The target is the flagellar hook-length control protein FliK from an unclassified Desulfosporosinus, possibly a single domain of it.

Target sequence: MAFLTTGLIDNTPVLGVRPSATFQIRISNDDLVIPGTVEITGIRLIGDTLRDTYVLELFAIPANTAVVRNYTADFDAFEFQFITAGTIEISAWGKDAAGNLVAAQRVLAEELNPIV

Starting binder sequence: MKKYLVEMKFKIDKKEYKKYRNLSKDEAEHEGGFILENEEYAEKVFELHKKIFRKFAERHKEIKKMRLVARLYEIDENGKEKLIDELDIKVKRQ

The predicted pose of the binder on its target:
Amino acid sequence: MAFLTTGLIDNTPVLGVRPSATFQIRISNDDLVIPGTVEITGIRLIGDTLRDTYVLELFAIPANTAVVRNYTADFDAFEFQFITAGTIEISAWGKDAAGNLVAAQRVLAEELNPIV
Amino acid sequence: MKKYLVEMKFKIDKKEYKKYRNLSKDEAEHEGGFILENEEYAEKVFELHKKIFRKFAERHKEIKKMRLVARLYEIDENGKEKLIDELDIKVKRQ
């Protein structure tokens, strides 16, 4: 069981436009036999300081299966946290309003930080 | 050959869920399970799900109503289910 975070991701508007409109999370269960489970917690900042949970999901992932989740990122900062059970890999990207990937807000599996 | 079912059910207060979500309605309430042919794998899956459900309940004390259920069944050759063990977390505050 792992507990992972992206850390806070800056999404402050640039020239009046947020870099990301949505945050896309891709989850893969790499086990061929054993199903896994994921909890997703999405957190936004209100103002500069107040953390507010705006995403809460808990679901099972069948063996050898991948799923995708998309969430609004219409905030100045946001963070995603994951609790995983099983052989689960997670990656995520910001996407702009046109649906293009925002490379500066890419989170690869090796970039997710464990939370103690 | 015996089979095993690991069943998972959860329900979260829809009022609080609506506050956080613009996803499908099924995400506030879920029922599902996995059939496994190996007892050790089934026990491992069941233990993992119990741990994550306990962790979820501990992390989200702000949720006033939730129910988290994990069950392990043995299924005989005739398809008859026998409950082996369960976790049933019921939270109801105020």
């Amino acid at each position: 069981m792992a507990f992972l975070t992206t850390g806070l991701i800056d999404n402050t508007p640039v020239l009046g436009v947020r870099p990301s409109a949505t945050f896309q999370i891709r989850i893969s269960n790499d086990d061929l036999v054993i199903p896994g489970t994921v909890e997703i917690t999405g957190i936004r900042l209100i103002g500069d300081t107040l953390r507010d949970t705006y995403v809460l999901e808990l679901f099972a992932i069948p063996a050898n299966t991948a799923v995708v989740r998309n969430y609004t990122a219409d905030f100045d900062a946001f963070e995603f946290q994951f609790i995983t059970a099983g052989t689960i890999e997670i990656s995520a990207w910001g996407k702009d309003a046109a649906g293009n990937l925002v490379a500066a807000q890419r989170v690869l599996a090796e970039e997710l930080n464990p939370i103690v | 050959m015996k089979k095993y079912l690991v069943e998972m059910k959860f329900k979260i207060d829809k009022k609080e869920y609506k506050k956080y979500r613009n996803l499908s309605k099924d995400e506030a309430e879920h029922e599902g399970g996995f059939i496994l042919e190996n007892e050790e794998y089934a026990e491992k899956v069941f233990e993992l799900h119990k741990k994550i459900f306990r962790k979820f309940a501990e992390r989200h004390k702000e949720i006033k109503k939730m129910r988290l259920v994990a069950r392990l069944y043995e299924i005989d050759e005739n398809g008859k289910e026998k409950l082996i063990d369960e976790l049933d977390i019921k939270v109801k505050r105020q």

Every structure here is computed, and every verdict on binding comes from a prediction rather than a measurement.

The first candidate makes the edits L48->Y + I52->L in the binder's second helix. L48 rests on target A85, and I52 sits among target T37, V38, L58 and I83. Its predicted affinity comes out about even with that of the starting design, which remains the current lead. Y48 still reaches A85, while L52 keeps T37 and I83 but loses V38 and L58. The differently branched leucine seems to fit less fully, though the paired edit may mask any cost.

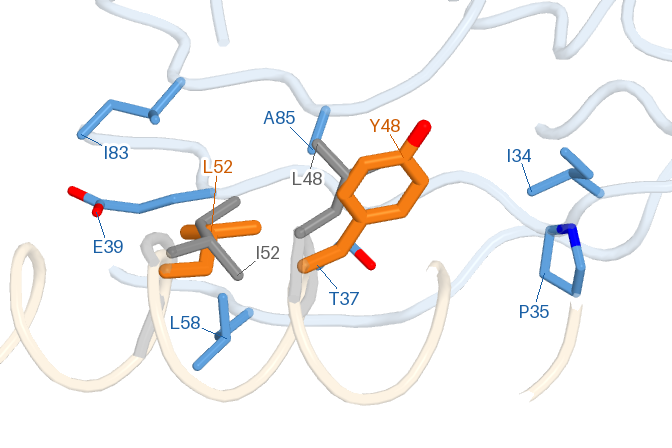
I52->L and L48->Y are shown near target T37, L58, I83 and A85, with old side chains gray, new ones orange and target residues blue. These views use one predicted model apiece and draw its polar contacts as dashes; the text goes by what most predictions agree on, which may be fewer bonds.

Next comes E27->M + Y41->W. The binder's loop residue E27 lies near the like charge of target E57, and Y41, in the second helix, covers target V33 and I34. The modelled hold on the target is essentially unchanged, and neither edit is kept. M27 lies against target L56, E57 and L58, and W41 covers the same patch as the tyrosine. Relief of the repulsion may be offset by small packing losses elsewhere.

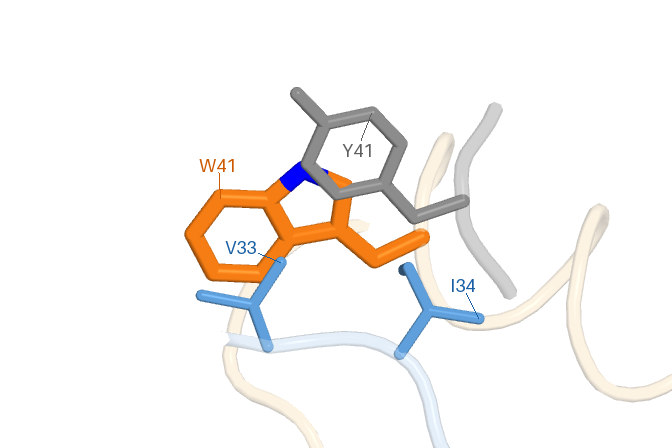
Y41->W is shown beside target V33 and I34.

In F10->L + F56->Y, the binder's first-strand F10 touches target L58, and helical F56 lies across target E39, L56 and L58. The pair is expected to weaken binding and is dropped. No reliable pose emerges. A smaller side chain or an added hydroxyl could each disturb this largely nonpolar contact.

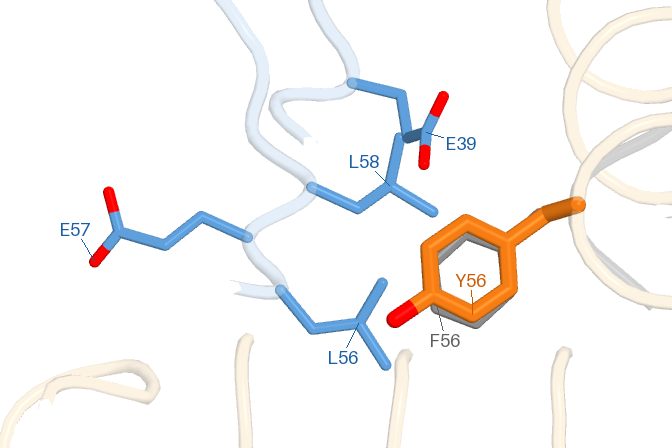
F56->Y is shown with target E39, L56, E57 and L58.

The candidate H49->R + H60->V replaces binder histidines. H49, in the second helix, hydrogen-bonds to target T37, while H60, just past that helix, bonds to target E39 and touches L56. Predicted affinity falls far behind the current lead's, and the model cannot place the binder with confidence. Valine has no side-chain hydrogen bond to offer and arginine may be too long, but their effects cannot be separated.

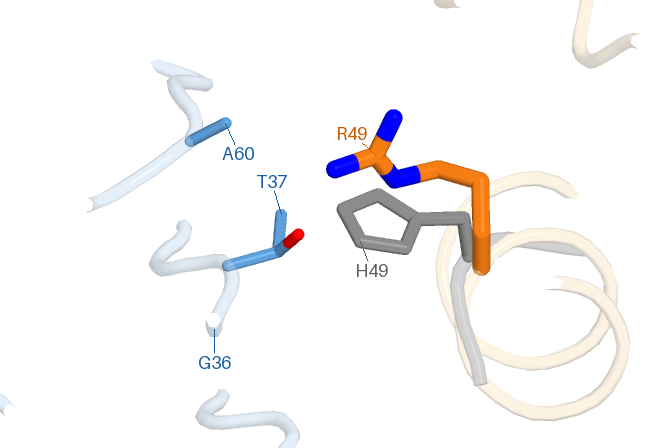
H49->R is shown near target G36, T37 and A60, with the variant laid onto the earlier design's pose.

The edits I12->M + R59->K involve a first-strand residue with no steady contact and a helical arginine with many. Binder R59 forms a salt bridge with target E39, hydrogen-bonds to T41 and Q81, and leans on F3 and I83. The computed hold tightens, making this the current lead. M12 reaches target L56, and K59 preserves the salt bridge and hydrogen bonds, while binder H60 gains a bond to target T41. Methionine's longer reach and lysine's smaller charged tip could each contribute.

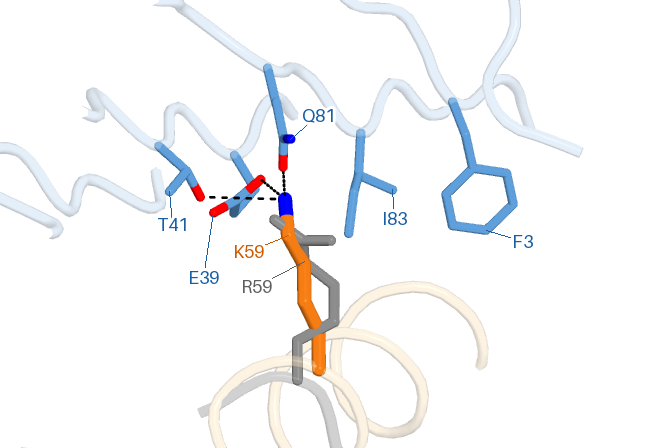
R59->K is shown among target F3, E39, T41, Q81 and I83.

K55->Y alters a residue of the binder's second helix that lies against target F3 and I83. It is expected to weaken binding, so the lysine stays. Y55 touches the same partners, but binder M12 loses target L56. The rigid ring may shift the fit where a flexible chain can adapt.

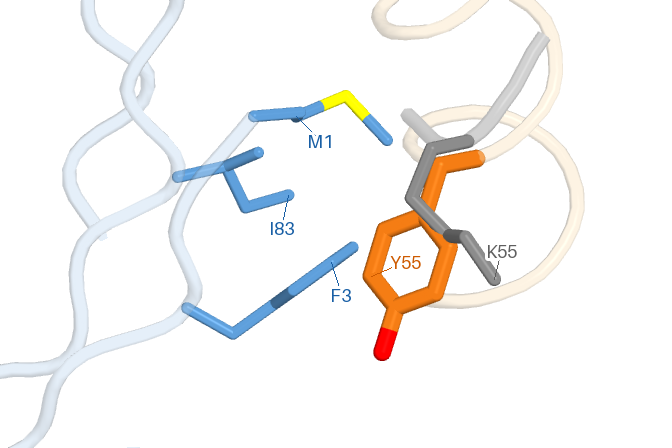
K55->Y is shown with target M1, F3 and I83.

In K19->V + K59->Y, the binder's first-helix K19 only grazes target D52, T53 and Y54, whereas K59 engages target E39, T41 and Q81. Set against the current lead, this variant comes out far behind in predicted affinity and has no dependable pose. Losing the positive charge opposite E39 is the likelier cause, since both arginine and lysine are accommodated there, though K19->V may contribute.

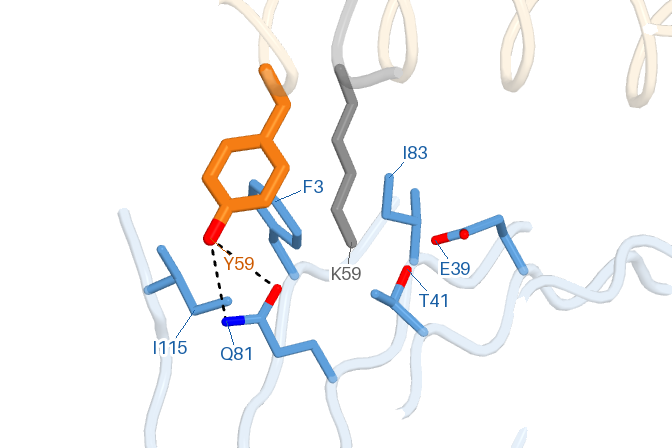
K59->Y is shown near target E39, T41, Q81 and I83.

V45->A trims a residue in the binder's second helix that touches target P35. The modelled hold tightens, and this candidate becomes the current lead. A45 still meets P35, while binder M8 gains target A60 and binder K55 gains target M1. Alanine favors a helix more than valine does, and its small size may let the surfaces settle together.

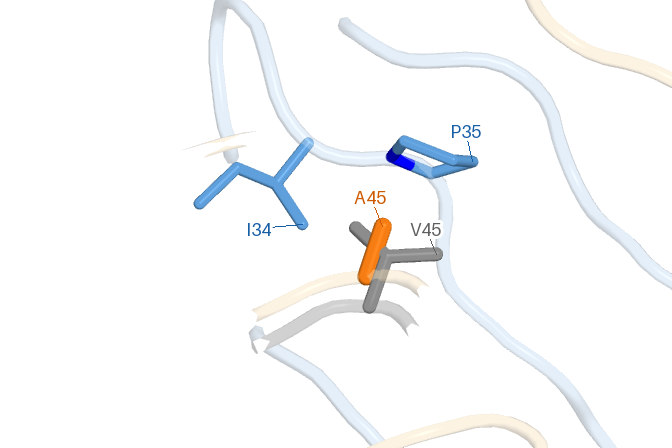
V45->A is shown beside target I34 and P35.

The next candidate is M12->Q + R21->Q + E27->Y. Binder M12 touches target L56, loop residue R21 makes a backbone hydrogen bond with target Y54 near the like-charged target R44, and E27 sits near target E57. The combination is expected to weaken binding and is set aside. Q12 only brushes L56, and neither Q21 nor Y27 holds a steady contact. Removing the repulsions apparently does not make up for the lost packing and backbone bond.

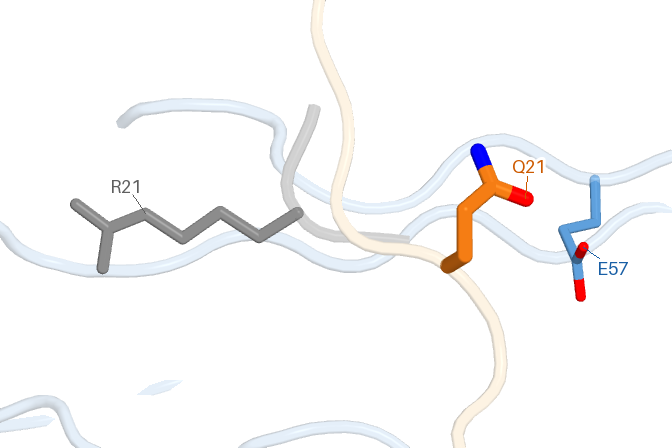
R21->Q is shown with target E57, with the old binder laid onto the new pose.

In R21->E + I35->P + K51->E, binder R21 again starts bonded to target Y54 and close to R44. I35, in the second strand, has no steady contact, and helical K51 touches target M1. Predicted affinity comes out ahead, and all three edits pass into the current lead. E21 keeps the backbone bond and adds contact with target T72, P35 of the binder makes no steady contact, and E51 stays on M1. A negative charge plausibly suits the neighborhood of R44, but no edit here can be credited alone.

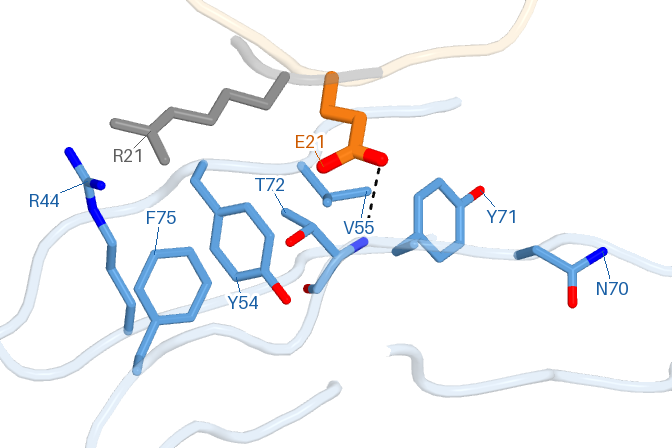
R21->E is shown near target R44, Y54 and T72.

Y41->N shrinks the binder side chain that covers target V33 and I34. The computed hold is about the same, and the lead keeps its tyrosine. N41 touches both residues still. Together with the earlier tryptophan, this suggests a position that tolerates very different sizes.

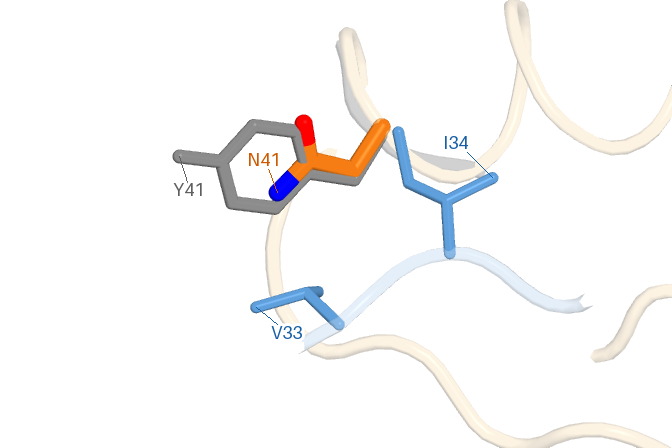
Y41->N is shown beside target V33 and I34.

I52->W enlarges a helical binder residue now surrounded by target M1, T37, V38, L58, I83, T84 and A85. It is expected to weaken binding greatly and is not kept. W52 retains those partners, reaches target E39 and hydrogen-bonds to the backbone of I83. However, binder F53 loses target L58 and binder M8 loses target F59, so the bulky ring probably props its neighbors away.

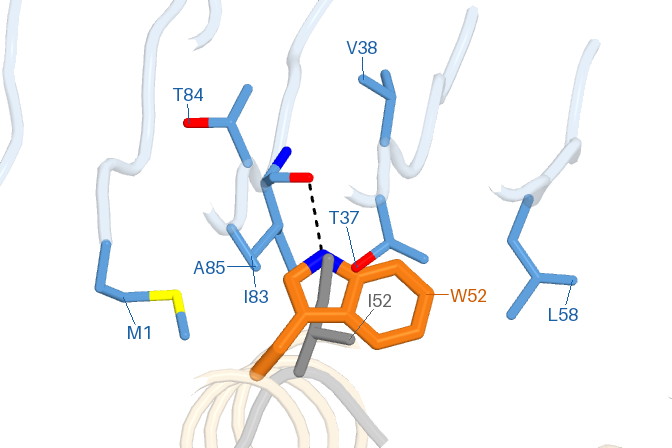
I52->W is shown among target M1, T37, V38, L58, I83, T84 and A85.

In F34->Y + F53->P, the binder's second-strand F34 lies on target P35, A60 and P62, and helical F53 touches target L58. The variant comes out far behind the current lead in predicted affinity. Y34 adds target I61 and a hydrogen bond to the backbone of A60, but P53 has no steady contact, and binder I52 loses target V38. Proline probably distorts the main binding helix, obscuring whatever the tyrosine does.

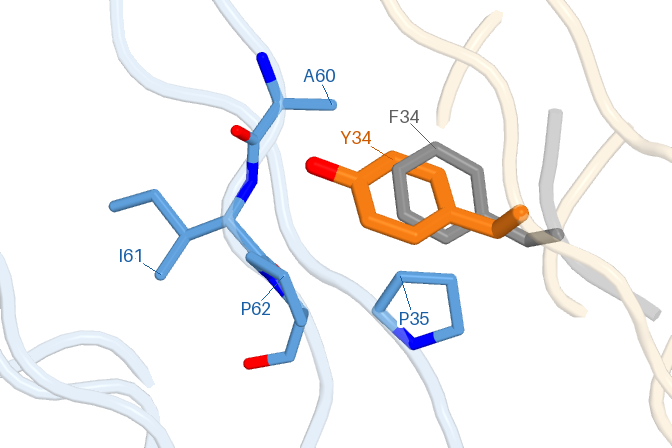
F34->Y is shown with target P35, A60, I61 and P62.

K25->I changes a binder loop residue with no steady partner on the target. The modelled hold loosens, and the edit is dropped. I25 just skims target E57 and L58, while binder I52 loses target M1. These small shifts do not clearly explain the result.

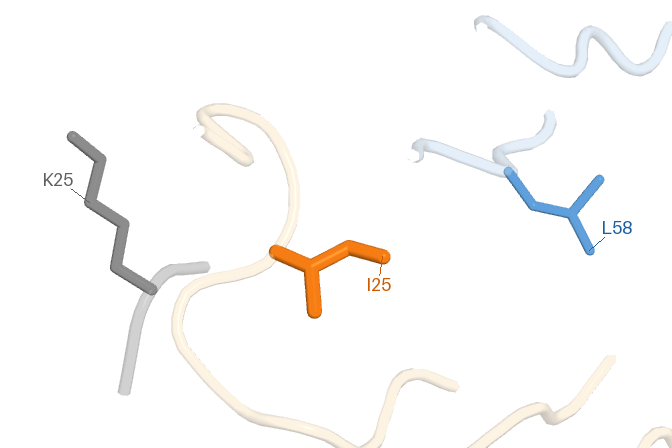
K25->I is shown near target L58, with the old binder laid onto the new pose.

E51->L + F53->Q edits the binder's second helix, where E51 touches target M1 and F53 touches target L58. The pair is expected to weaken binding, so the current lead stands. L51 remains on M1, but Q53, like the earlier proline, holds no steady contact. Losing the nonpolar ring against L58 is a plausible cause, though it is not tested alone.

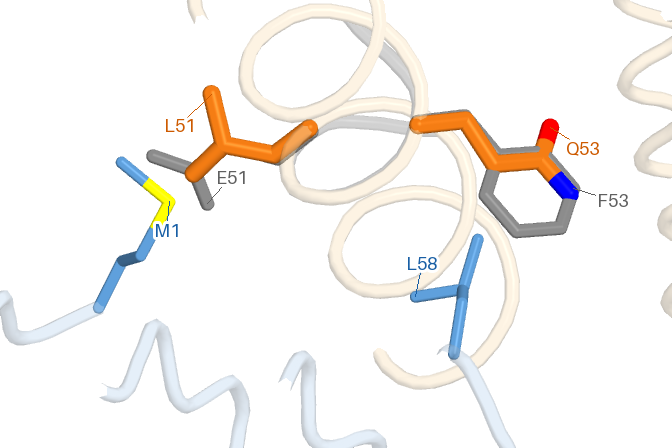
E51->L and F53->Q are shown with target M1 and L58.

I52->L returns by itself, at the binder position lodged between target T37, V38, L58, I83 and their neighbors. Its predicted affinity comes out behind the current lead's, and isoleucine stays. As in the first candidate, leucine loses V38 and L58. The site seems to prefer isoleucine's shape, a preference that the accompanying edit or the different background may earlier have hidden.

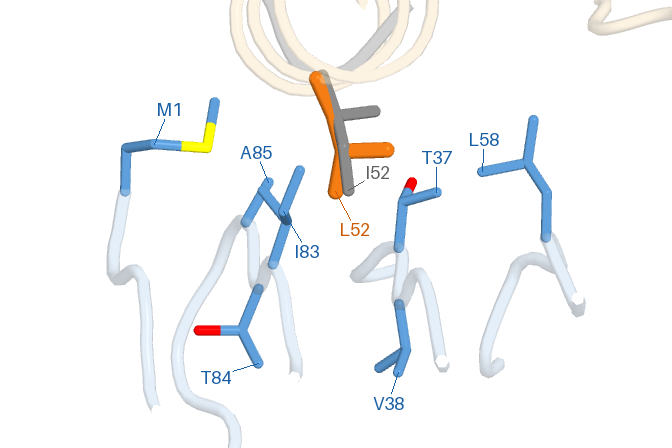
I52->L is shown among target M1, T37, V38, L58, I83, T84 and A85.

L36->V shortens a residue in the binder's second strand that touches target V33. The computed hold loosens sharply, and the edit is discarded. V36 makes no steady contact, presumably because it falls short of V33. The effect is large for so small a contact, so the leucine may also support the binder's own fold.

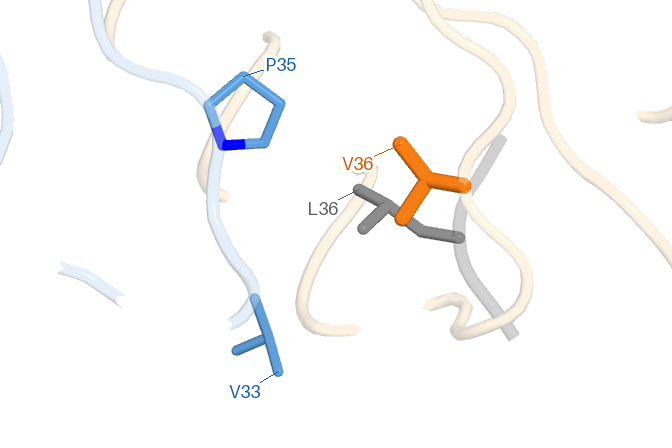
L36->V is shown near target V33 and P35.

In K19->F + E21->D + H60->D, binder K19 has no steady contact, E21 bonds to the backbone of target Y54 and touches T72, and H60 hydrogen-bonds to target E39 and T41. The combination is expected to weaken binding greatly and is not kept. The binder adopts a different pose, with F19 on target M1, E39 and I83, D21 without a steady partner, and D60 scarcely reaching target A60. Aspartate could be repelled by E39, and the new phenylalanine may favor the rival pose.

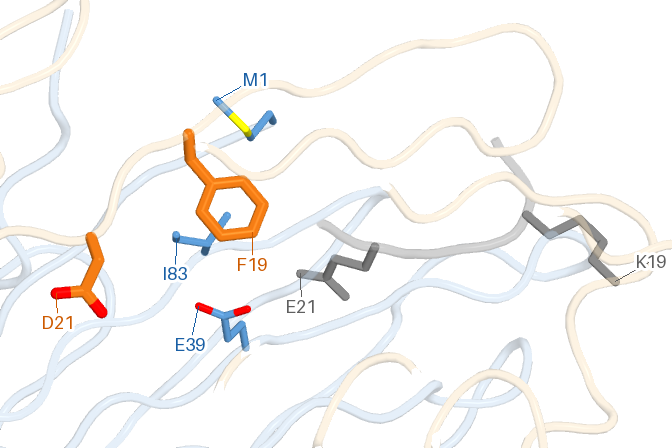
E21->D and K19->F are shown with target M1, E39 and I83, with the old binder laid onto the new pose.

The best design overall carries I12->M + R21->E + I35->P + V45->A + K51->E + R59->K. It is predicted to bind far better than the start, with a confidently modelled interface.

Final binder sequence: MKKYLVEMKFKMDKKEYKKYENLSKDEAEHEGGFPLENEEYAEKAFELHKEIFRKFAEKHKEIKKMRLVARLYEIDENGKEKLIDELDIKVKRQ

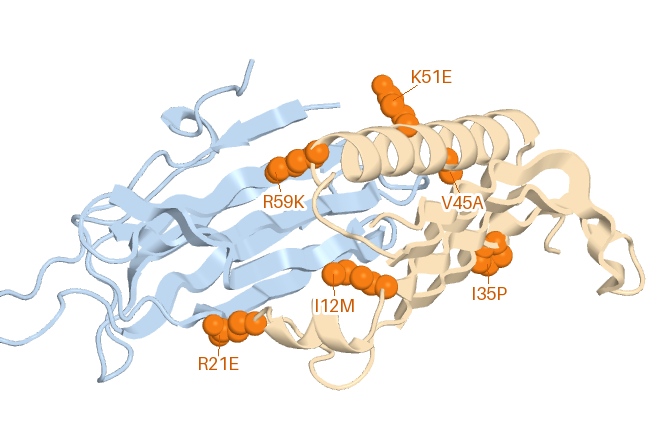
The whole final complex is shown with the target pale blue, the binder pale orange and the side chains that differ from the start as orange spheres.

The predictions favor a binder that lays a helix across the target's strands and covers V38, L56, L58 and I83 with well-fitted nonpolar side chains. Binder position 52 does best with isoleucine, supported by phenylalanines at 10, 53 and 56 and methionine at 12. Near target V33 and P35, the models prefer leucine at binder position 36 and a small alanine at 45, while position 41 is permissive.

On the polar side, the predictions favor lysine at binder position 59 and histidine at 60 facing target E39 and T41, and histidine at 49 facing T37. They also favor a loop that keeps its backbone bond to target Y54, with glutamate at binder position 21. Most of these preferences come from combined edits, so they are less certain than those at 36, 45 and 52. The changes to avoid are large rings at binder positions 52 and 55, a shorter side chain at 36 and, probably, proline within the binding helix or loss of the positive charge opposite target E39.